Student: A loop aspartate stands out in this site, near a helix rich in positive charges. It belongs to a DUF1652 domain-containing protein from a Pseudomonadota bacterium.

Target: MSQDAHVVRKEMGYTHKEFIRLLPRAVDGADMAVTGNRFEVADGERSLCIELGEEGERRIASFRLPMTPVSLTFTGYDKAGIEAVLDRFWRTYQKGGG

Starting nanobody: QVQLVESGGGLVQAGGSLRLSCAASGSISDFFLMGWYRQAPGKQREVVATSFSGGGTKYADSVKGRFTISRDNDKNTVDLQMNNLKPEDTADYYCRALSVDDSGPVGDYWGQGTQVTVSS

Modelled complex:
């Protein structure tokens, strides 16, 4: 049970700075261990590791928008626990309607 | 480049109150997280209260309703008002601040700690 890991990967339309500034809300104020672009959150016997890939871009018409690869690795979570964390995570990173 | 200076710790009777204060000095004034943590003897450090940039707070369940975190962005301070103190609140209390800018890694700053002792 404690060795099961589940990985979620998503390309997110944020710079590293924008992503990081919102991260405390996304983890509901949990204590974070910070190492470079890696953030570890312990929640009792469960842990969540958030890791940022290289910041890139995508184009929309004449604009260039940021794009950051994000990996979330859940260790020790069950399905309901993962879904609860992801629900909070994606609500936090919602860029308004659209 | 950033120094966190804590004050306000001490000895207090159970049921009493203390106010901890933390002032950040240096060239960085835009912290996306400021918070209070504590570590009692023989225990792991725990988060007590967190103040997010843009507003919002989070408290440990054991302190909800008794402790209040407040942040003054103009003075770059974060305070912890602790009411109805219990012996279980005895610990070293630490201020933490996190920063990030366009070009640098996350800055992770800790104060030196201030001791709170709650006597029965």
């Amino acid at each position: 049970m404690s060795q099961d890991a589940h990985v979620v990967r998503k390309e997110m339309g944020y710079t590293h700075k924008e992503f990081i500034r919102l991260l405390p809300r996304a983890v509901d104020g949990a204590d974070m261990a910070v190492t470079g672009n890696r953030f570890e959150v312990a929640d009792g016997e469960r842990s969540l590791c958030i890791e940022l890939g290289e910041e890139g871009e995508r184009r929309i018409a004449s604009f260039r928008l940021p794009m950051t690869p994000v990996s979330l690795t859940f260790t020790g979570y069950d399905k309901a626990g993962i879904e609860a964390v992801l629900d909070r995570f994606w609500r936090t990173y919602q860029k308004g309607g659209g | 480049q950033v120094q966190l200076v804590e004050s306000g710790g001490g000895l207090v009777q159970a049921g009493g109150s203390l106010r901890l204060s933390c002032a950040a000095s240096g060239s960085i004034s835009d912290f996306f997280l400021m918070g209070w943590y504590r570590q009692a003897p023989g225990k792991q450090r725990e988060v007590v209260a967190t103040s997010f940039s843009g507003g919002g707070t989070k408290y440990a369940d054991s302190v909800k309703g008794r402790f209040t975190i407040s942040r003054d962005n103009d003075k770059n301070t974060v305070d912890l008002q602790m009411n109805n103190l219990k012996p279980e609140d005895t610990a070293d209390y630490y201020c933490r601040a996190l920063s990030v800018d366009d070009s640098g890694p996350v800055g992770d700053y800790w104060g030196q700690g201030t001791q709170v002792t709650v006597s029965s």

Tutor: That is target Asp31, numbering each chain sequentially rather than by an antibody scheme. All structures and outcomes here are computer predictions, not measurements.

Student: The first step mutates the binder's glycine 54 to tryptophan, leucine 98 to methionine and aspartate 102 to tryptophan. What happens?

Tutor: Gly54 makes a backbone hydrogen bond with target Arg25, Leu98 grazes target Met32, and Asp102 pairs with target Lys17. The modelled interaction gets much weaker, with no reliable pose. Added bulk or the lost salt bridge could be responsible.

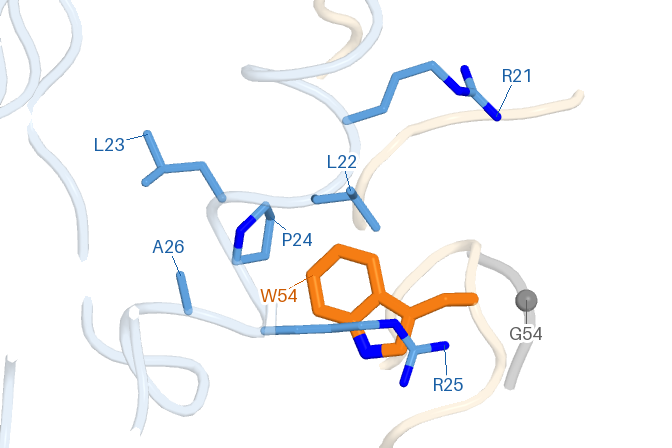
Glycine 54 to tryptophan near target Arg25, with the old side chain gray, the new orange and target residues blue. Only one of the repeated predictions is pictured each time, with dashes for its possible hydrogen bonds; only those that persist from model to model count as bonds in the text.

Student: What about glycine 55 to leucine?

Tutor: Gly55 only brushes target Arg25. The mutation is expected to reduce affinity. Leucine brushes it too, so the contacts offer no explanation.

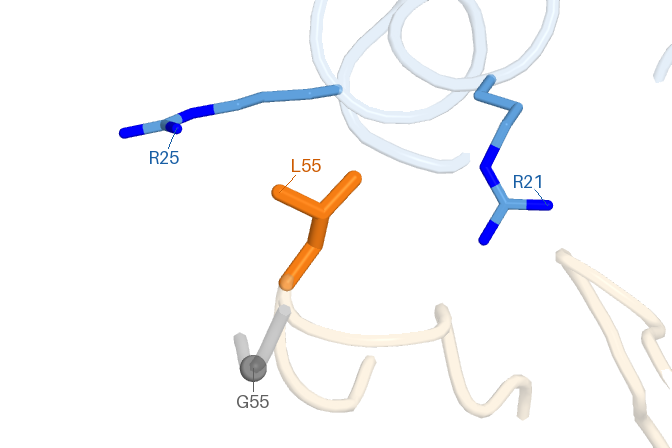
Glycine 55 to leucine beside target Arg21 and Arg25.

Student: Phenylalanine 52 to tyrosine, leucine 98 to tyrosine and aspartate 108 to proline?

Tutor: Phe52 rests against target Pro24, Arg25 and Gly29, while Leu98 and Asp108 skim target Met32 and Val34, respectively. Predicted affinity falls sharply, and the placement becomes uncertain. Tyrosines may crowd the interface, or proline may distort CDR3.

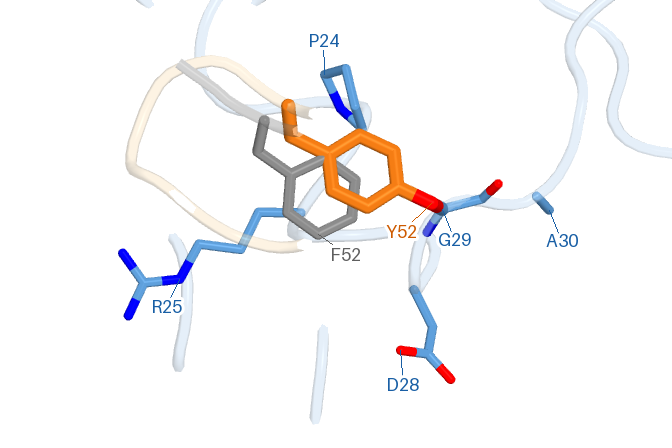
Phenylalanine 52 to tyrosine near target Pro24, Arg25 and Gly29.

Student: Threonine 50 to tyrosine, valine 100 to tyrosine and aspartate 101 to tryptophan?

Tutor: Val100 nestles against target Lys17, Ile20 and Arg21; Thr50 grazes target Gly29, and Asp101 target Lys17. The modelled interaction is far weaker, without a trustworthy pose. Perhaps there is no room for so many rings.

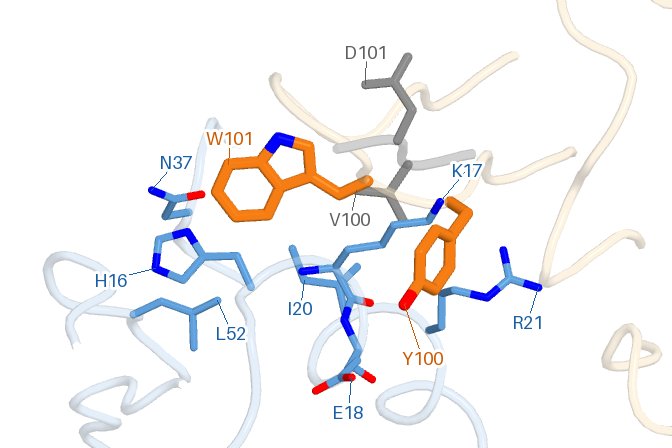
Valine 100 to tyrosine and aspartate 101 to tryptophan near target Lys17, Ile20 and Arg21.

Student: Phenylalanine 32 to glutamate, glycine 54 to tyrosine and glycine 55 to leucine?

Tutor: Phe32 covers target Ile20, Arg21 and Pro24, and the glycines lie by target Arg25. These mutations are expected to reduce affinity greatly, and no dependable pose emerges. Putting charge on a largely nonpolar patch is one possible cause.

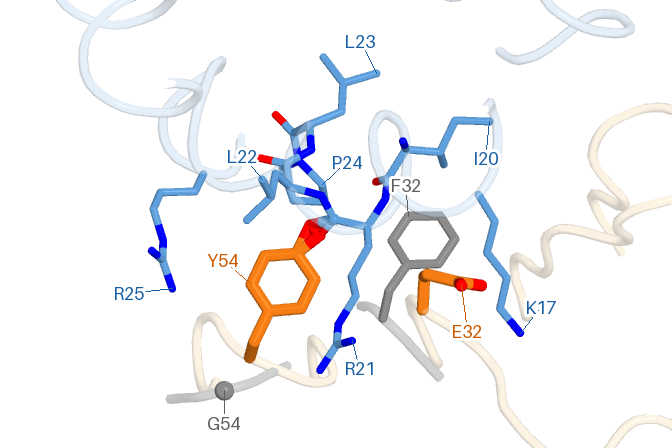
Phenylalanine 32 to glutamate and glycine 54 to tyrosine near target Ile20, Pro24 and Arg25.

Student: Serine 53 to aspartate, glycine 55 to alanine and valine 100 to aspartate?

Tutor: Ser53 has a backbone hydrogen bond with target Arg25, which Gly55 brushes; Val100 sits on the target helix. The modelled interaction weakens greatly. Asp53 keeps the bond, Ala55 has no steady contact, and Asp100 pairs with target Arg21 but leaves Ile20. The salt bridge may not repay the lost hydrophobic packing.

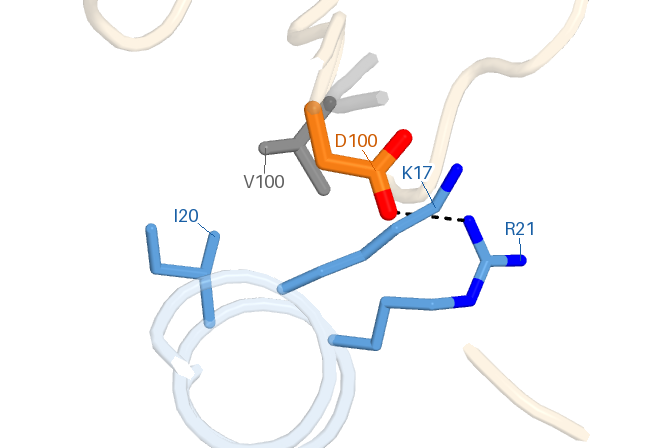
Valine 100 to aspartate beside target Lys17, Ile20 and Arg21.

Student: Phenylalanine 32 to threonine, alone?

Tutor: The ring lies across target Ile20, Arg21 and Pro24. Expected affinity drops steeply, leaving no convincing pose. Threonine is probably too small and polar to cover that surface.

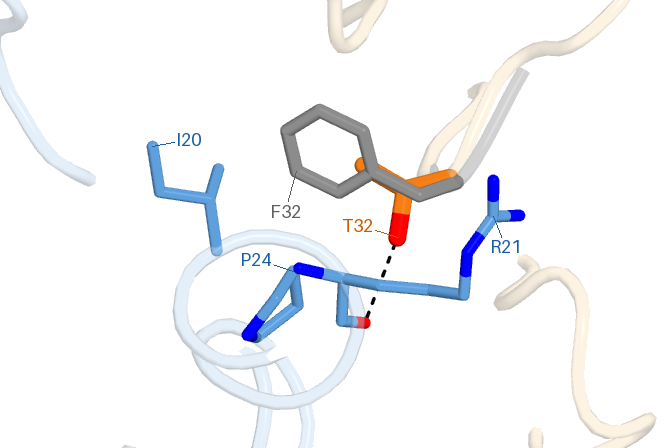
Phenylalanine 32 to threonine near target Ile20, Arg21 and Pro24.

Student: Serine 53 to glutamine, glycine 55 to asparagine and lysine 58 to isoleucine?

Tutor: Ser53 and Gly55 meet target Arg25, and Lys58 forms a salt bridge with target Asp28. The modelled interaction gets much weaker, its geometry unresolved. Isoleucine cannot pair with an acid, though the other mutations may contribute.

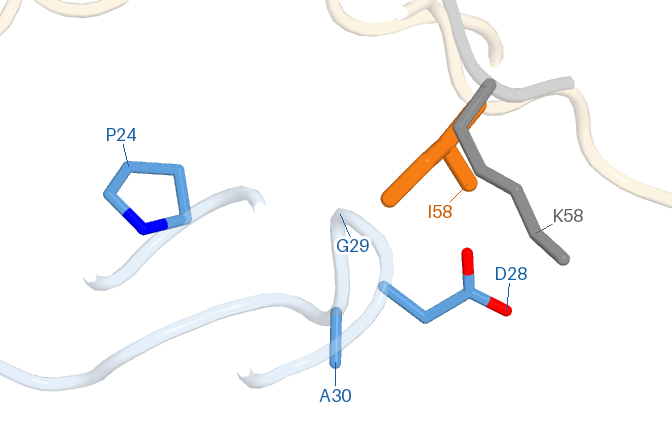
Lysine 58 to isoleucine near target Asp28 and Gly29.

Student: Arginine 96 to phenylalanine?

Tutor: Arg96 pairs with target Asp31 and hydrogen-bonds to the backbone of target Met32. A large loss of affinity is predicted, with no reliable pose. Phenylalanine offers neither charge nor hydrogen-bond donors, which likely explains it.

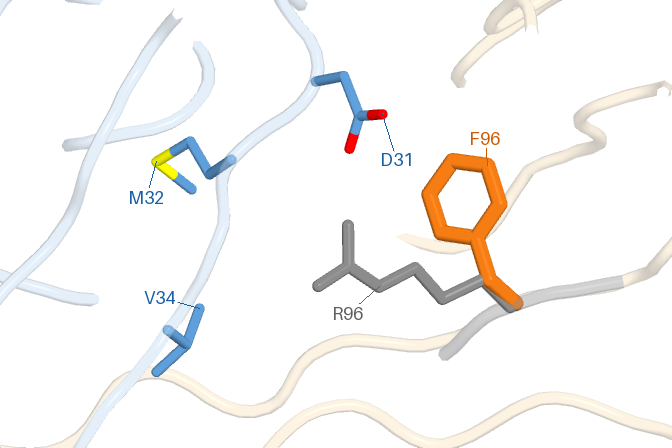
Arginine 96 to phenylalanine near target Asp31 and Met32.

Student: Leucine 33 to proline, serine 99 to threonine and serine 103 to aspartate?

Tutor: Leu33 leans on target Pro24; neither serine makes steady contact. The modelled interaction gets weaker. Pro33 still meets Pro24 and the other replacements stay clear, but binder Phe32 slips off target Ile20 and Pro24. Proline may reshape CDR1, outweighing gains such as binder Asp30 pairing with target Lys17.

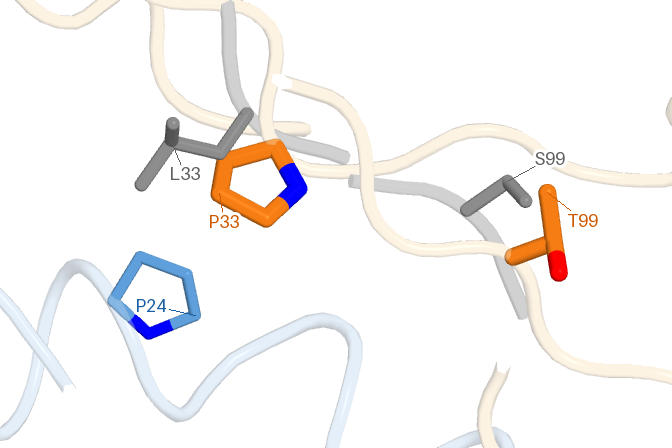
Leucine 33 to proline and serine 99 to threonine, with target Pro24.

Student: Phenylalanine 31 to isoleucine?

Tutor: Binder Phe31 has no lasting target contact. The mutation is expected to enhance affinity greatly, and this becomes the current lead. Ile31 just grazes target Arg21, while binder Asp30 trades its salt bridge with Arg21 for a backbone hydrogen bond. CDR1 may settle better, but the contacts hardly explain such a gain.

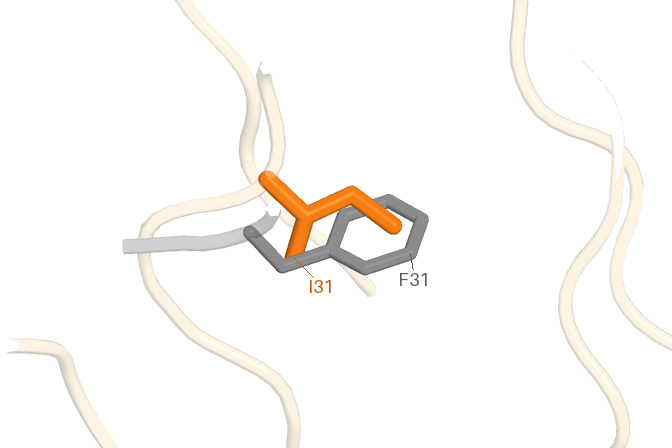
Phenylalanine 31 to isoleucine, with no target residue close enough to draw.

Student: On that lead, arginine 96 to asparagine?

Tutor: Arg96 still holds target Asp31 and the Met32 backbone. The modelled interaction becomes far weaker, and the pose uncertain. Polarity alone seems insufficient without arginine's reach and charge.

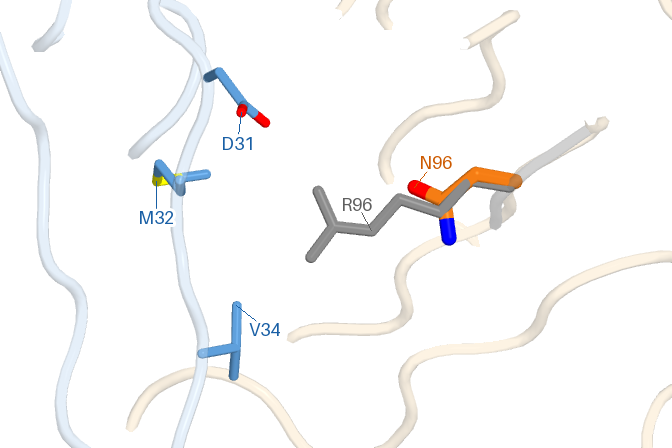
Arginine 96 to asparagine near target Asp31 and Met32.

Student: Glycine 54 to glutamate, glycine 55 to leucine and proline 105 to arginine?

Tutor: In the current lead, neither glycine makes steady contact, and Pro105 rests on target Gly36. The modelled interaction gets stronger, so all three mutations carry forward. Glu54 forms salt bridges with target Arg21 and Arg25 and a backbone hydrogen bond with Arg25. Leu55 lies against Arg25, while Arg105 has no steady partner. Complementary charge may help, but no mutation is isolated.

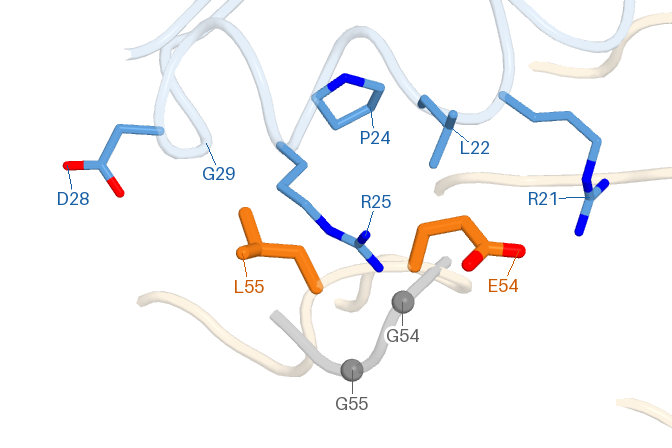
Glycine 54 to glutamate and glycine 55 to leucine beside target Arg21 and Arg25.

Student: Aspartate 30 to arginine, arginine 96 to proline and leucine 98 to phenylalanine?

Tutor: Asp30 now pairs with target Lys17, Arg96 with target Asp31, and Leu98 contacts target Val34. Predicted affinity plunges, without a credible pose. Losing Arg96 fits the earlier steps, and Arg30 might also repel Lys17.

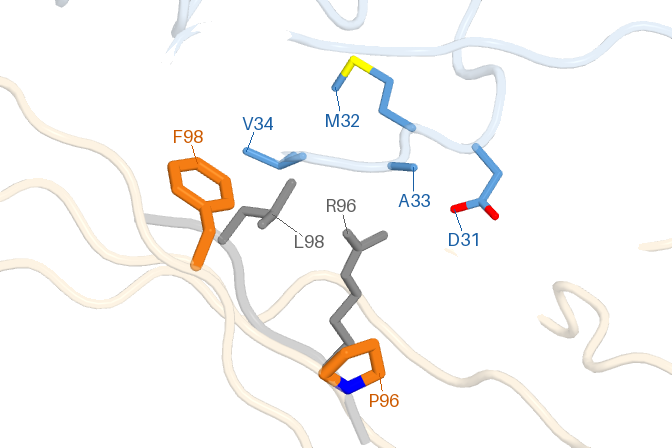
Arginine 96 to proline and leucine 98 to phenylalanine near target Asp31 and Val34.

Student: Aspartate 101 to glycine?

Tutor: Asp101 only skims target Lys17. The modelled interaction is about unchanged, so the current lead stays. Glycine skims it too, suggesting this side chain contributes little.

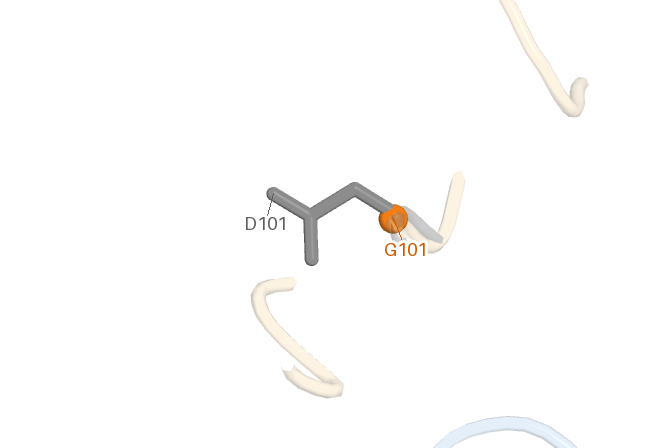
Aspartate 101 to glycine, with no target residue close enough to draw.

Student: Leucine 55 to asparagine?

Tutor: Leu55 lies against target Arg25. Expected affinity holds roughly steady, and leucine is retained. Asn55 makes no steady contact and binder Glu54 loses its salt bridges, while binder Leu33 and Phe52 regain target Pro24 and Arg25, respectively. Packing may compensate, so those bridges seem dispensable.

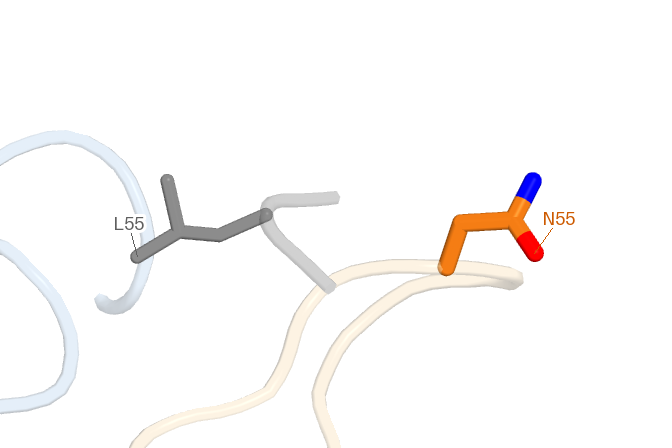
Leucine 55 to asparagine, with no target residue close enough to draw.

Student: Aspartate 30 to glutamate, phenylalanine 32 to glutamate and glutamate 54 to aspartate?

Tutor: Asp30 pairs with target Lys17, Phe32 covers target Ile20 and Pro24, and Glu54 reaches target Arg21 and Arg25. The modelled interaction gets much weaker, with no dependable pose. Losing the ring is a likely cause, given the threonine result, though the other mutations may matter.

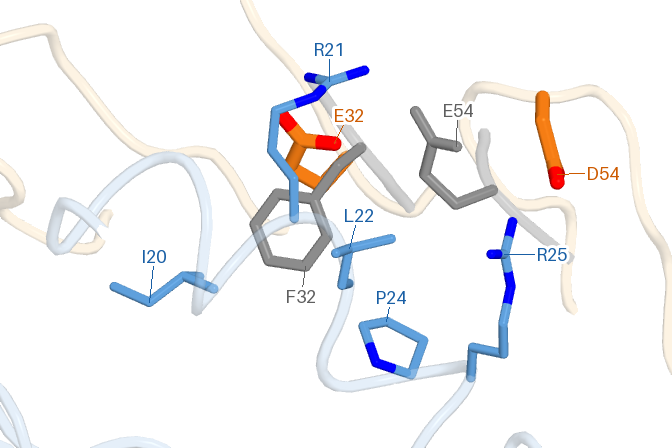
Glutamate 54 to aspartate and phenylalanine 32 to glutamate near target Ile20, Arg21 and Arg25.

Student: Which design is best overall?

Tutor: The one carrying Ile31, Glu54, Leu55 and Arg105. Its interface is confidently modelled, and its predicted affinity is far above the start's.

Final nanobody: QVQLVESGGGLVQAGGSLRLSCAASGSISDIFLMGWYRQAPGKQREVVATSFSELGTKYADSVKGRFTISRDNDKNTVDLQMNNLKPEDTADYYCRALSVDDSGRVGDYWGQGTQVTVSS

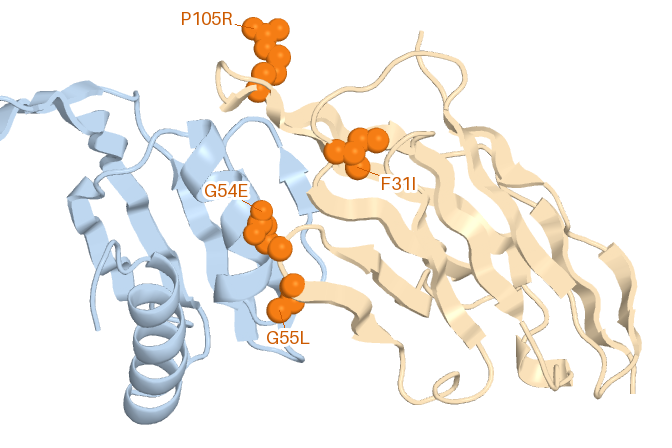
The final complex, target pale blue and binder pale orange, with side chains that differ from the start as orange spheres.

Student: So what does this target want?

Tutor: The predictions most clearly favor binder Arg96 facing target Asp31 and Met32, a large nonpolar ring at binder 32 over target Ile20 and Pro24, and isoleucine over phenylalanine at binder 31.

With less direct evidence, they favor hydrophobic binder residues Phe52, Leu98, Val100 and Val106 across target Ile20, Pro24, Val34 and Phe39. Charges complement this: binder Lys58 for target Asp28, binder Asp30 and Asp102 for target Lys17, and possibly Glu54 for the helix arginines. Binder positions 55 and 101 allow some variation.

They argue against replacing Arg96, making position 32 polar, or adding several bulky residues at once. Trading hydrophobic packing for a salt bridge also looks risky.